Editing a nanobody against a Microviridae nonstructural protein

The surface this nanobody covered was made of a helical face, a neighboring strand and the short helix that follows it, with greasy side chains lying among charged ones. It belongs to a nonstructural protein from an unclassified member of the Microviridae, and the sequence used may be just one domain of that protein.

Target sequence: MKHLYAVKDLAVQAYMAIWEVRAPGEAMRAFQDEVNKRDGKSAIAQHPEDYELYKIGEYNDQTGVIYPEDMPVLVARAKELLQPIG

Starting nanobody, 117 residues: QVQLQESGGGLVQPGGSLRLSCAASGFISSDAVMRWYRQAPGEEREFVAFIVLDDGYTNYADSVKGRFTISRDNGKNTLYLQMNSLKPEDTAVYFCVASSSNTSESWGQGTQVTVSS

Predicted complex (target, then binder):
């Protein structure tokens, strides 16, 4: 069973592309890494007040069946994942 | 459906310690993210810490890093916040929050922490 996540762009009130992970902690780490990028190219890193991570559903990769959440579930706010430099 | 009840707040001197508990009633799925927030009078709610129940991944606000530790009890639906080296600036109502597949963002009622000499 894979877990499906998407980032919500609050400025446009729309969800970005869905991606799958093997476990919830994997999604949280990936989102935190994106929030803390310092290459000047990540919109999420440049504007963390505008982005939130949601769980969208689950995907059984043996049957091909998708199990959506009734409503997207907020799991992280980008501004809360900022790490200090150093 | 999950209901959360915080406990362990109180009055403490600067430099002291408190351990907050958050008891969850009902099932919390393994995808849960459990969080602590706090709110001082006249202020917006402030993120304190989170733990991902799946693998124990944690994060802390800069203002509490090194002083506070979030943890959970194996085999119990209980979240903890160990607060050490407390400062007057830590005075707030502390909220436990759960987010998971089988619940929306669920908030406890809060527990008051007062750090005063």
């Amino acid at each position: 069973m894979k877990h499906l996540y998407a980032v919500k762009d609050l400025a446009v009130q729309a969800y970005m592309a869905i991606w799958e992970v093997r476990a919830p902690g994997e999604a949280m780490r990936a989102f935190q890494d994106e929030v803390n990028k310092r290459d000047g190219k990540s919109a999420i890193a440049q504007h963390p007040e505008d982005y939130e991570l949601y769980k969208i559903g689950e995907y059984n990769d043996q049957t091909g069946v998708i199990y959506p959440e009734d409503m997207p579930v907020l799991v992280a706010r980008a501004k809360e994942l900022l790490q200090p430099i150093g | 459906q999950v209901q959360l009840q915080e406990s362990g707040g109180g009055l403490v001197q600067p430099g002291g310690s408190l351990r907050l508990s958050c008891a969850a009633s009902g099932f919390i799925s393994s995808d849960a993210v459990m969080r602590w927030y706090r709110q001082a009078p006249g202020e917006e709610r402030e993120f304190v810490a989170f733990i991902v129940l799946d693998d124990g991944y944690t994060n802390y606000a800069d203002s509490v890093k090194g002083r506070f530790t979030i943890s959970r009890d194996n085999g119990k639906n209980t979240l903890y916040l160990q607060m050490n080296s407390l400062k007057p600036e830590d005075t707030a109502v502390y909220f436990c929050v759960a987010s998971s597949s089988n619940t929306s963002e669920s908030w406890g009622q809060g527990t008051q922490v007062t750090v005063s000499s």

Every structure and binding outcome here was predicted from a computed model of the interface, and none was measured. Residues are numbered sequentially along each chain, without an antibody numbering scheme.

In the starting model, the binder's CDR2 loop lay over the target's helix around Pro24, Met28 and Gln32. CDR1 and CDR3 reached the target's strand at Leu74, Val75 and Arg77, while framework residues met the target's Glu80. Each step made one edit to the parent sequence, meaning the best design up to that point.

Step 1. Carrying Tyr57Arg, the nanobody was predicted to be a much weaker binder than the parent sequence. Tyr57, in CDR2, had rested against the target's Met28 and Arg29 and hydrogen bonded to its Gln32. With arginine there, the model could not place the binder with confidence, so there were no new contacts to read. The edit probably gave up a flat surface suited to methionine while bringing a positive charge near the target's Arg29. Tyr57 stayed.

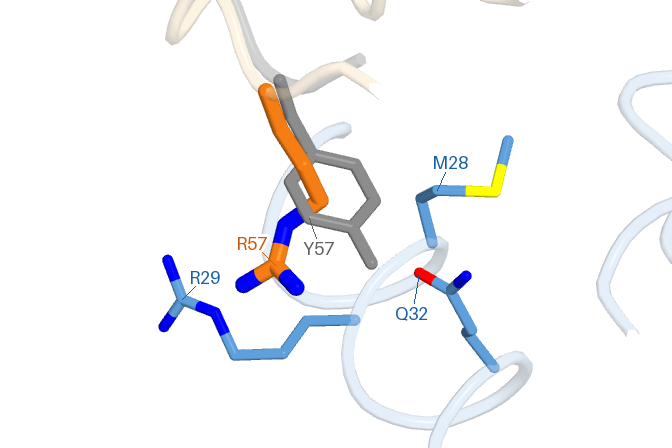
Tyr57Arg beside the target's Met28, Arg29 and Gln32, with the old side chain in gray, the new one in orange and target residues in blue. The close-ups each come from a single predicted structure, whose polar contacts are dashed; the text counts only contacts that most of the models share.

Step 2. Set against the parent sequence, Ser101Arg underperformed in predicted binding. This CDR3 serine had hydrogen bonded to the target's Lys55 and Glu69. An arginine might in principle pair with that glutamate, but the variant gave no reliable pose. A long side chain may have been hard to accommodate where a small one had fitted, and the edit was dropped.

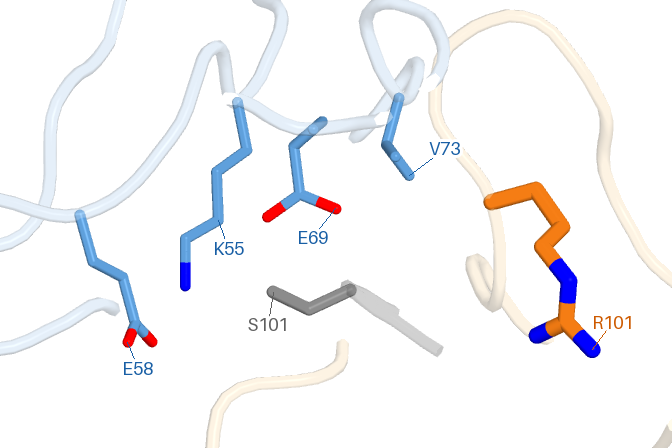
Ser101Arg laid onto the earlier design's pose, with the target's Lys55, Glu58, Glu69 and Val73.

Step 3. In the presence of Asp55Tyr, predicted binding to the target appeared enhanced. The binder's Asp55, in CDR2, had formed a salt bridge with the target's Arg29. The tyrosine instead lay against the target's Pro24 and Gly25. Proline offers a nonpolar ring and glycine leaves the helix backbone exposed, which together make a good seat for an aromatic side chain. The pose also shifted. The binder's Arg35 gained packing against the target's Leu74 and Glu80, plus a salt bridge to that glutamate. Meanwhile the binder's Asp31 lost its salt bridge to the target's Lys55, and the binder's Tyr37 and Val52 stopped packing against the target's Glu80 and Pro24, respectively. The gain may therefore reflect the new pose as well as the ring itself. This variant became the parent sequence.

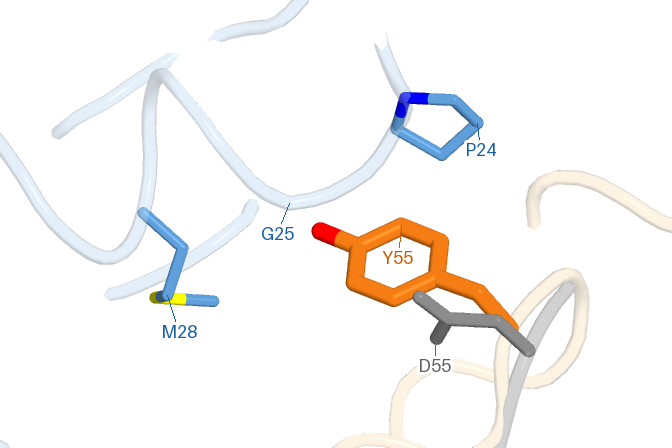
Asp55Tyr with the target's Pro24, Gly25 and Met28, the old binder laid onto the new pose.

Step 4. Here Tyr55Arg lowered predicted binding sharply. It removed the binder's new ring from the target's Pro24 and Gly25, and no dependable pose emerged. Arginine has a flat tip, but it is charged and sits on a flexible chain, which probably made it a poor cover for this uncharged patch. Tyr55 was kept.

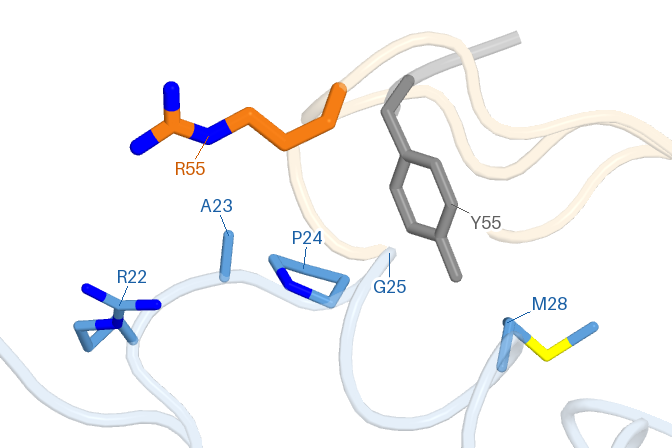
Tyr55Arg near the target's Arg22, Ala23, Pro24, Gly25 and Met28.

Step 5. According to the prediction, the Tyr57Thr variant bound the target far worse than the parent sequence. In the shifted pose, the binder's Tyr57 still touched the target's Met28 and hydrogen bonded to Gln32. The threonine variant could not be placed convincingly. Threonine retains a hydroxyl, but holds it close to the backbone, so it probably lacked both the reach and the surface of tyrosine. The parent sequence stood.

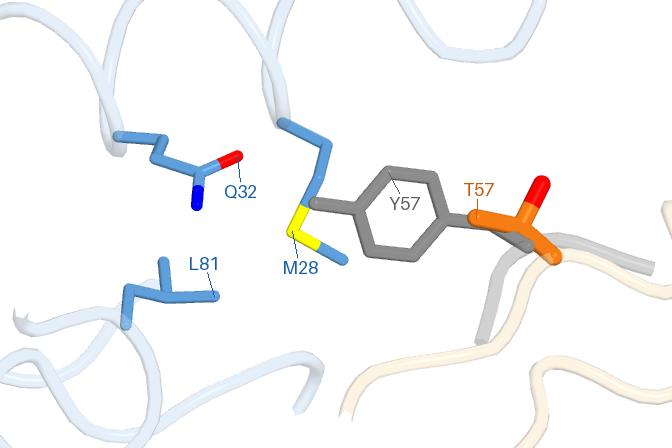
Tyr57Thr laid onto the earlier design's pose, with the target's Met28, Gln32 and Leu81.

Step 6. With Thr103Arg, the binder was predicted to bind more weakly than the parent sequence. Thr103, in CDR3, had only grazed the target's Met71, and the arginine found no lasting partner on the target. Nearby, the binder's Ser101 lost its packing against the target's Glu69. The edit thus seems to have unsettled the loop a little while adding nothing in return, and it was not carried forward.

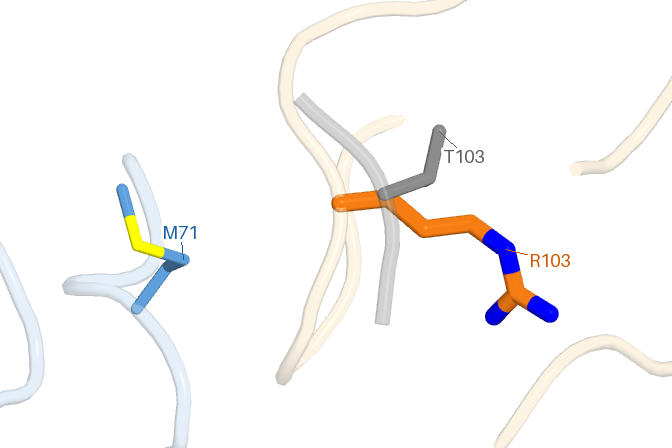
Thr103Arg and the target's Met71.

Step 7. Tyr57Asn fell far short of the parent sequence in predicted binding. The binder's tyrosine had supplied both packing on the target's Met28 and a hydrogen bond to Gln32, and the asparagine variant had no trustworthy pose. An amide can hydrogen bond to glutamine, but this one is short and has little nonpolar surface. As with threonine, a polar group alone did not seem to be enough, and Tyr57 remained.

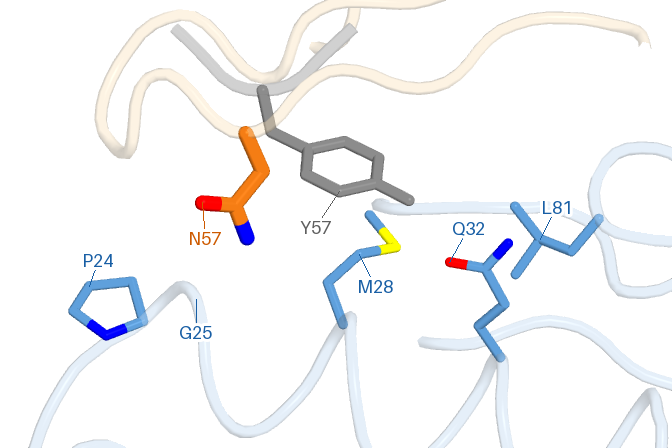
Tyr57Asn with the target's Pro24, Gly25, Met28, Gln32 and Leu81.

Step 8. With Arg35Tyr in place, modeled binding appeared greatly diminished. The binder's Arg35, in CDR1, had packed against the target's Leu74 and Glu80, hydrogen bonded to the backbone of Val75 and formed a salt bridge with Glu80. It also sat near the target's Arg77, a like charge, so removing it could have relieved some repulsion. Yet the tyrosine variant left the pose unresolved. Tyrosine cannot form the salt bridge, and arginine's polar contacts were probably worth more than any repulsion cost. Arg35 was retained.

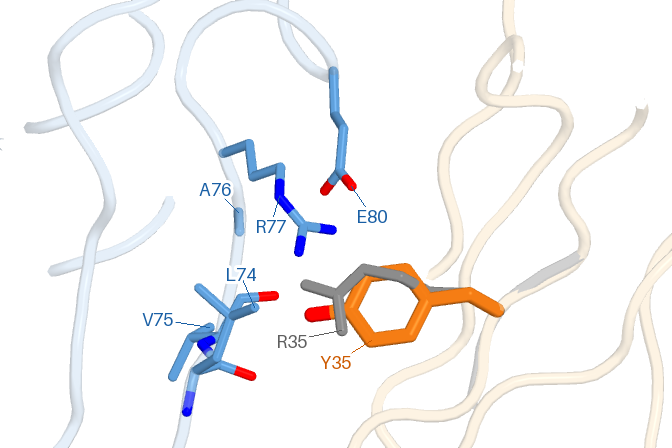
Arg35Tyr laid onto the earlier design's pose, with the target's Leu74, Val75, Ala76, Arg77 and Glu80.

Step 9. Here Ser101Met reduced predicted binding. In the parent sequence, the binder's Ser101 packed against the target's Glu69 and made a backbone-to-backbone hydrogen bond with Met71. The methionine only brushed the target's Asp70 and Met71. A backbone hydrogen bond does not use the side chain, but it does need the two chains to come close. Since both arginine and methionine fared worse, a small residue may be what allowed that approach. Ser101 stayed.

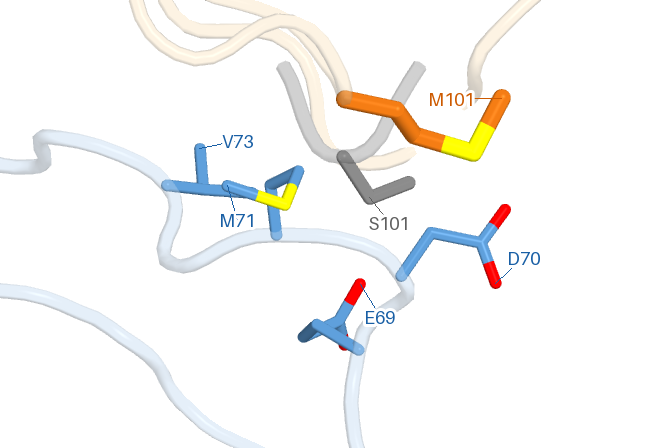
Ser101Met beside the target's Glu69, Asp70, Met71 and Val73.

Step 10. The Tyr55Lys variant was predicted to bind the target far worse than the parent sequence. The binder's ring was again taken off the target's Pro24 and Gly25, and the model settled on no convincing arrangement. Lysine, like arginine, is flexible and positive. It probably covered the patch poorly, and the target's Arg29, which had paired with the original aspartate, may also have disfavored its charge. The edit was discarded.

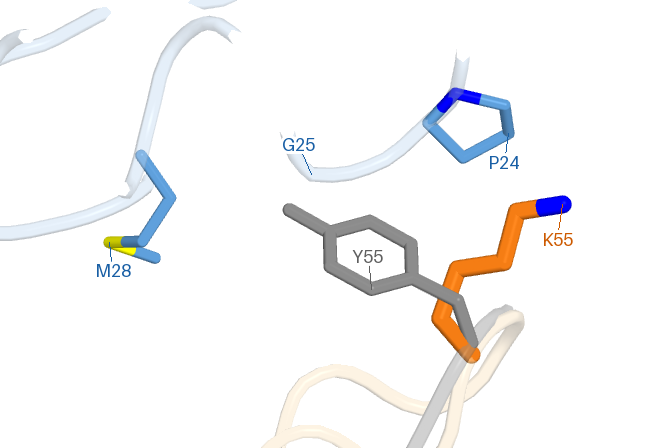
Tyr55Lys laid onto the earlier design's pose, with the target's Pro24, Gly25 and Met28.

Step 11. Carrying Ser99Ile, the binder was expected to be much weaker than the parent sequence. Ser99, in CDR3, had hydrogen bonded to the backbone of the target's Leu74. A greasy residue beside a leucine might sound like a match, but the serine's partner was the polar main chain. Isoleucine has no hydroxyl and is bulky near its own backbone, either of which could explain why the variant had no reliable pose. Ser99 was kept.

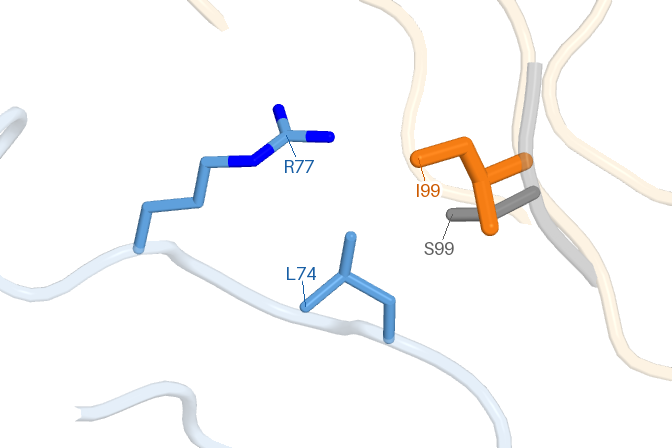
Ser99Ile with the target's Leu74 and Arg77.

Step 12. Compared with the parent sequence, Tyr57Leu underperformed by a wide margin in the prediction. Leucine could in principle pack on the target's Met28, though it could not replace the hydrogen bond from the binder's tyrosine to the target's Gln32. The complex could not be modeled with confidence. Nonpolar character alone thus seemed no more sufficient than polarity alone, which pointed to tyrosine's shape and length. The parent sequence was unchanged.

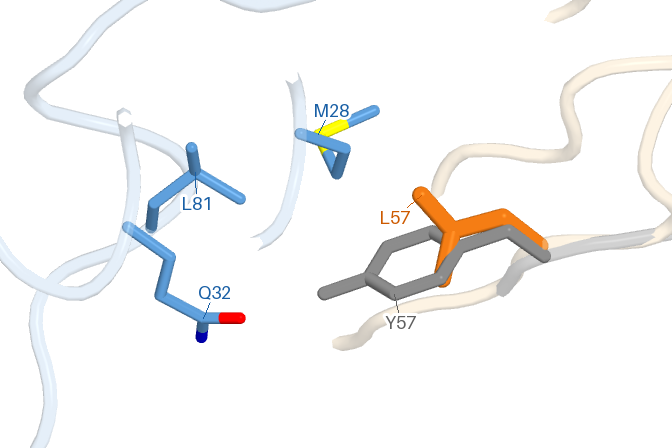
Tyr57Leu laid onto the earlier design's pose, with the target's Met28, Gln32 and Leu81.

Step 13. In the presence of Tyr55Trp, computed binding appeared stronger. The binder's tyrosine had covered the target's Pro24 and Gly25, and tryptophan kept those contacts while extending to Met28. Its broader double ring probably buried more of the helix face, and methionine's sulfur-bearing side chain tends to sit well against aromatics. The tryptophan variant became the parent sequence.

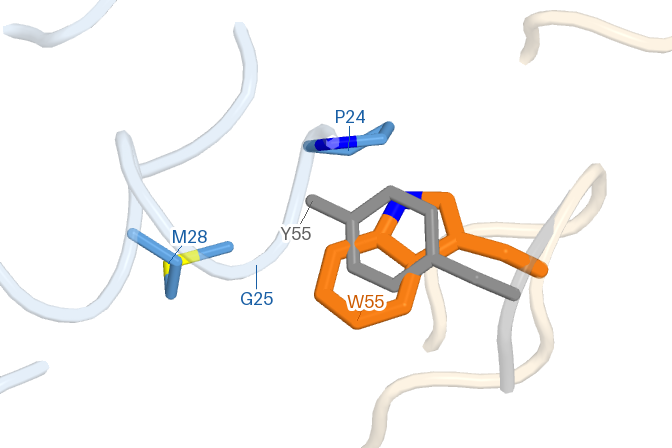
Tyr55Trp against the target's Pro24, Gly25 and Met28.

Step 14. Here Glu105Leu cut predicted binding steeply. The binder's Glu105, in CDR3, had formed a salt bridge with the target's Arg77, and with leucine the binder's position became uncertain. The glutamate may have mattered all the more because the binder's own Arg35 lay near that same target arginine. A neutral side chain would leave those positive charges with less to offset them. Glu105 remained.

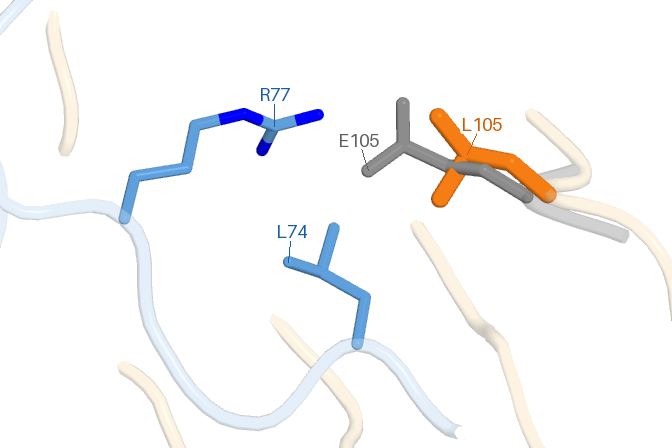
Glu105Leu laid onto the earlier design's pose, with the target's Leu74 and Arg77.

Step 15. According to the prediction, the Tyr57Glu variant bound much more poorly than the parent sequence. In the tryptophan-bearing parent, the binder's Tyr57 packed on the target's Met28 but no longer showed the hydrogen bond to Gln32. Glutamate, a poor partner for methionine, gave no dependable pose. That the loss was large even without the hydrogen bond suggests that the ring's packing was the main contribution, consistent with the other replacements here. Tyr57 was kept.

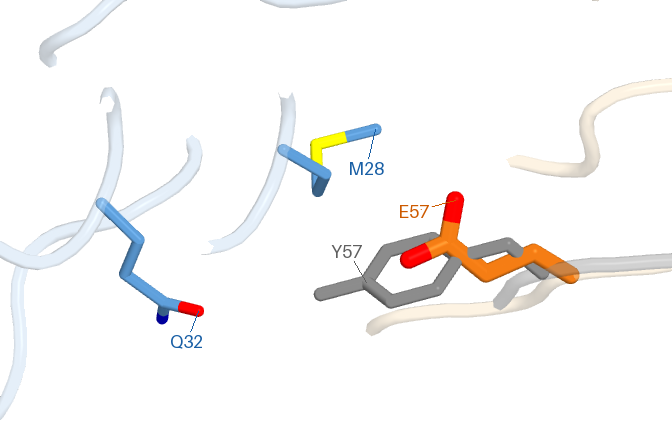
Tyr57Glu laid onto the earlier design's pose, with the target's Met28 and Gln32.

Step 16. With Val33Leu, the binder was predicted to be far weaker than the parent sequence. Val33, in CDR1, had packed against the target's Val75, and the leucine variant could not be confidently placed. Leucine is similarly greasy but is longer and branches farther out, so it may have crowded a snug site. The contacts alone do not explain so large a loss. Val33 stayed.

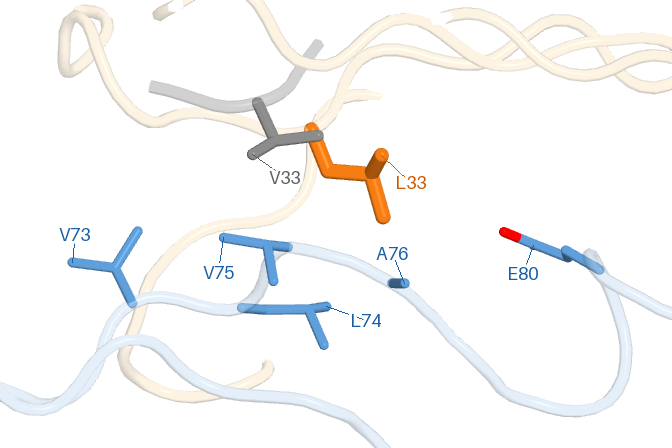
Val33Leu with the target's Val73, Leu74, Val75, Ala76 and Glu80.

The best design overall was the one from step 13. It differed from the start only by Asp55Trp, reached by way of tyrosine. It was predicted to bind far better than the starting nanobody, although its modeled interface was only moderately confident.

Final sequence: QVQLQESGGGLVQPGGSLRLSCAASGFISSDAVMRWYRQAPGEEREFVAFIVLDWGYTNYADSVKGRFTISRDNGKNTLYLQMNSLKPEDTAVYFCVASSSNTSESWGQGTQVTVSS

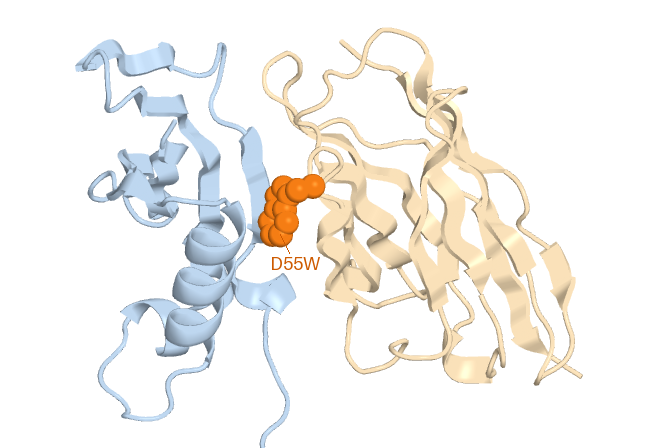
The whole final complex, with the target in pale blue, the binder in pale orange and the side chain that differs from the start as orange spheres.

On the target's helix, the predictions favored aromatic cover from CDR2. Binder position 55 did best with a broad ring over the target's Pro24, Gly25 and Met28, with tryptophan ahead of tyrosine and tyrosine ahead of aspartate. Position 57 favored tyrosine against Met28 over every alternative tried, though no other aromatic was tested. The binder's Phe47, Phe50, Tyr37 and Asn59 also contacted the target around Glu80, but were never edited.

Along the target's strand and the residues flanking it, the predictions favored matched charges and compact side chains. That meant arginine at binder position 35 for the target's Glu80 and Val75 backbone, and glutamate at 105 for the target's Arg77. It also meant valine at 33 against the target's Val75, and serines at 99 and 101, where CDR3 met the target's backbone at Leu74 and Met71. The models argued against positive charge at binder position 55, losing the ring at 57, removing the charge at 35 or 105, and adding bulk at 33, 99, 101 or 103.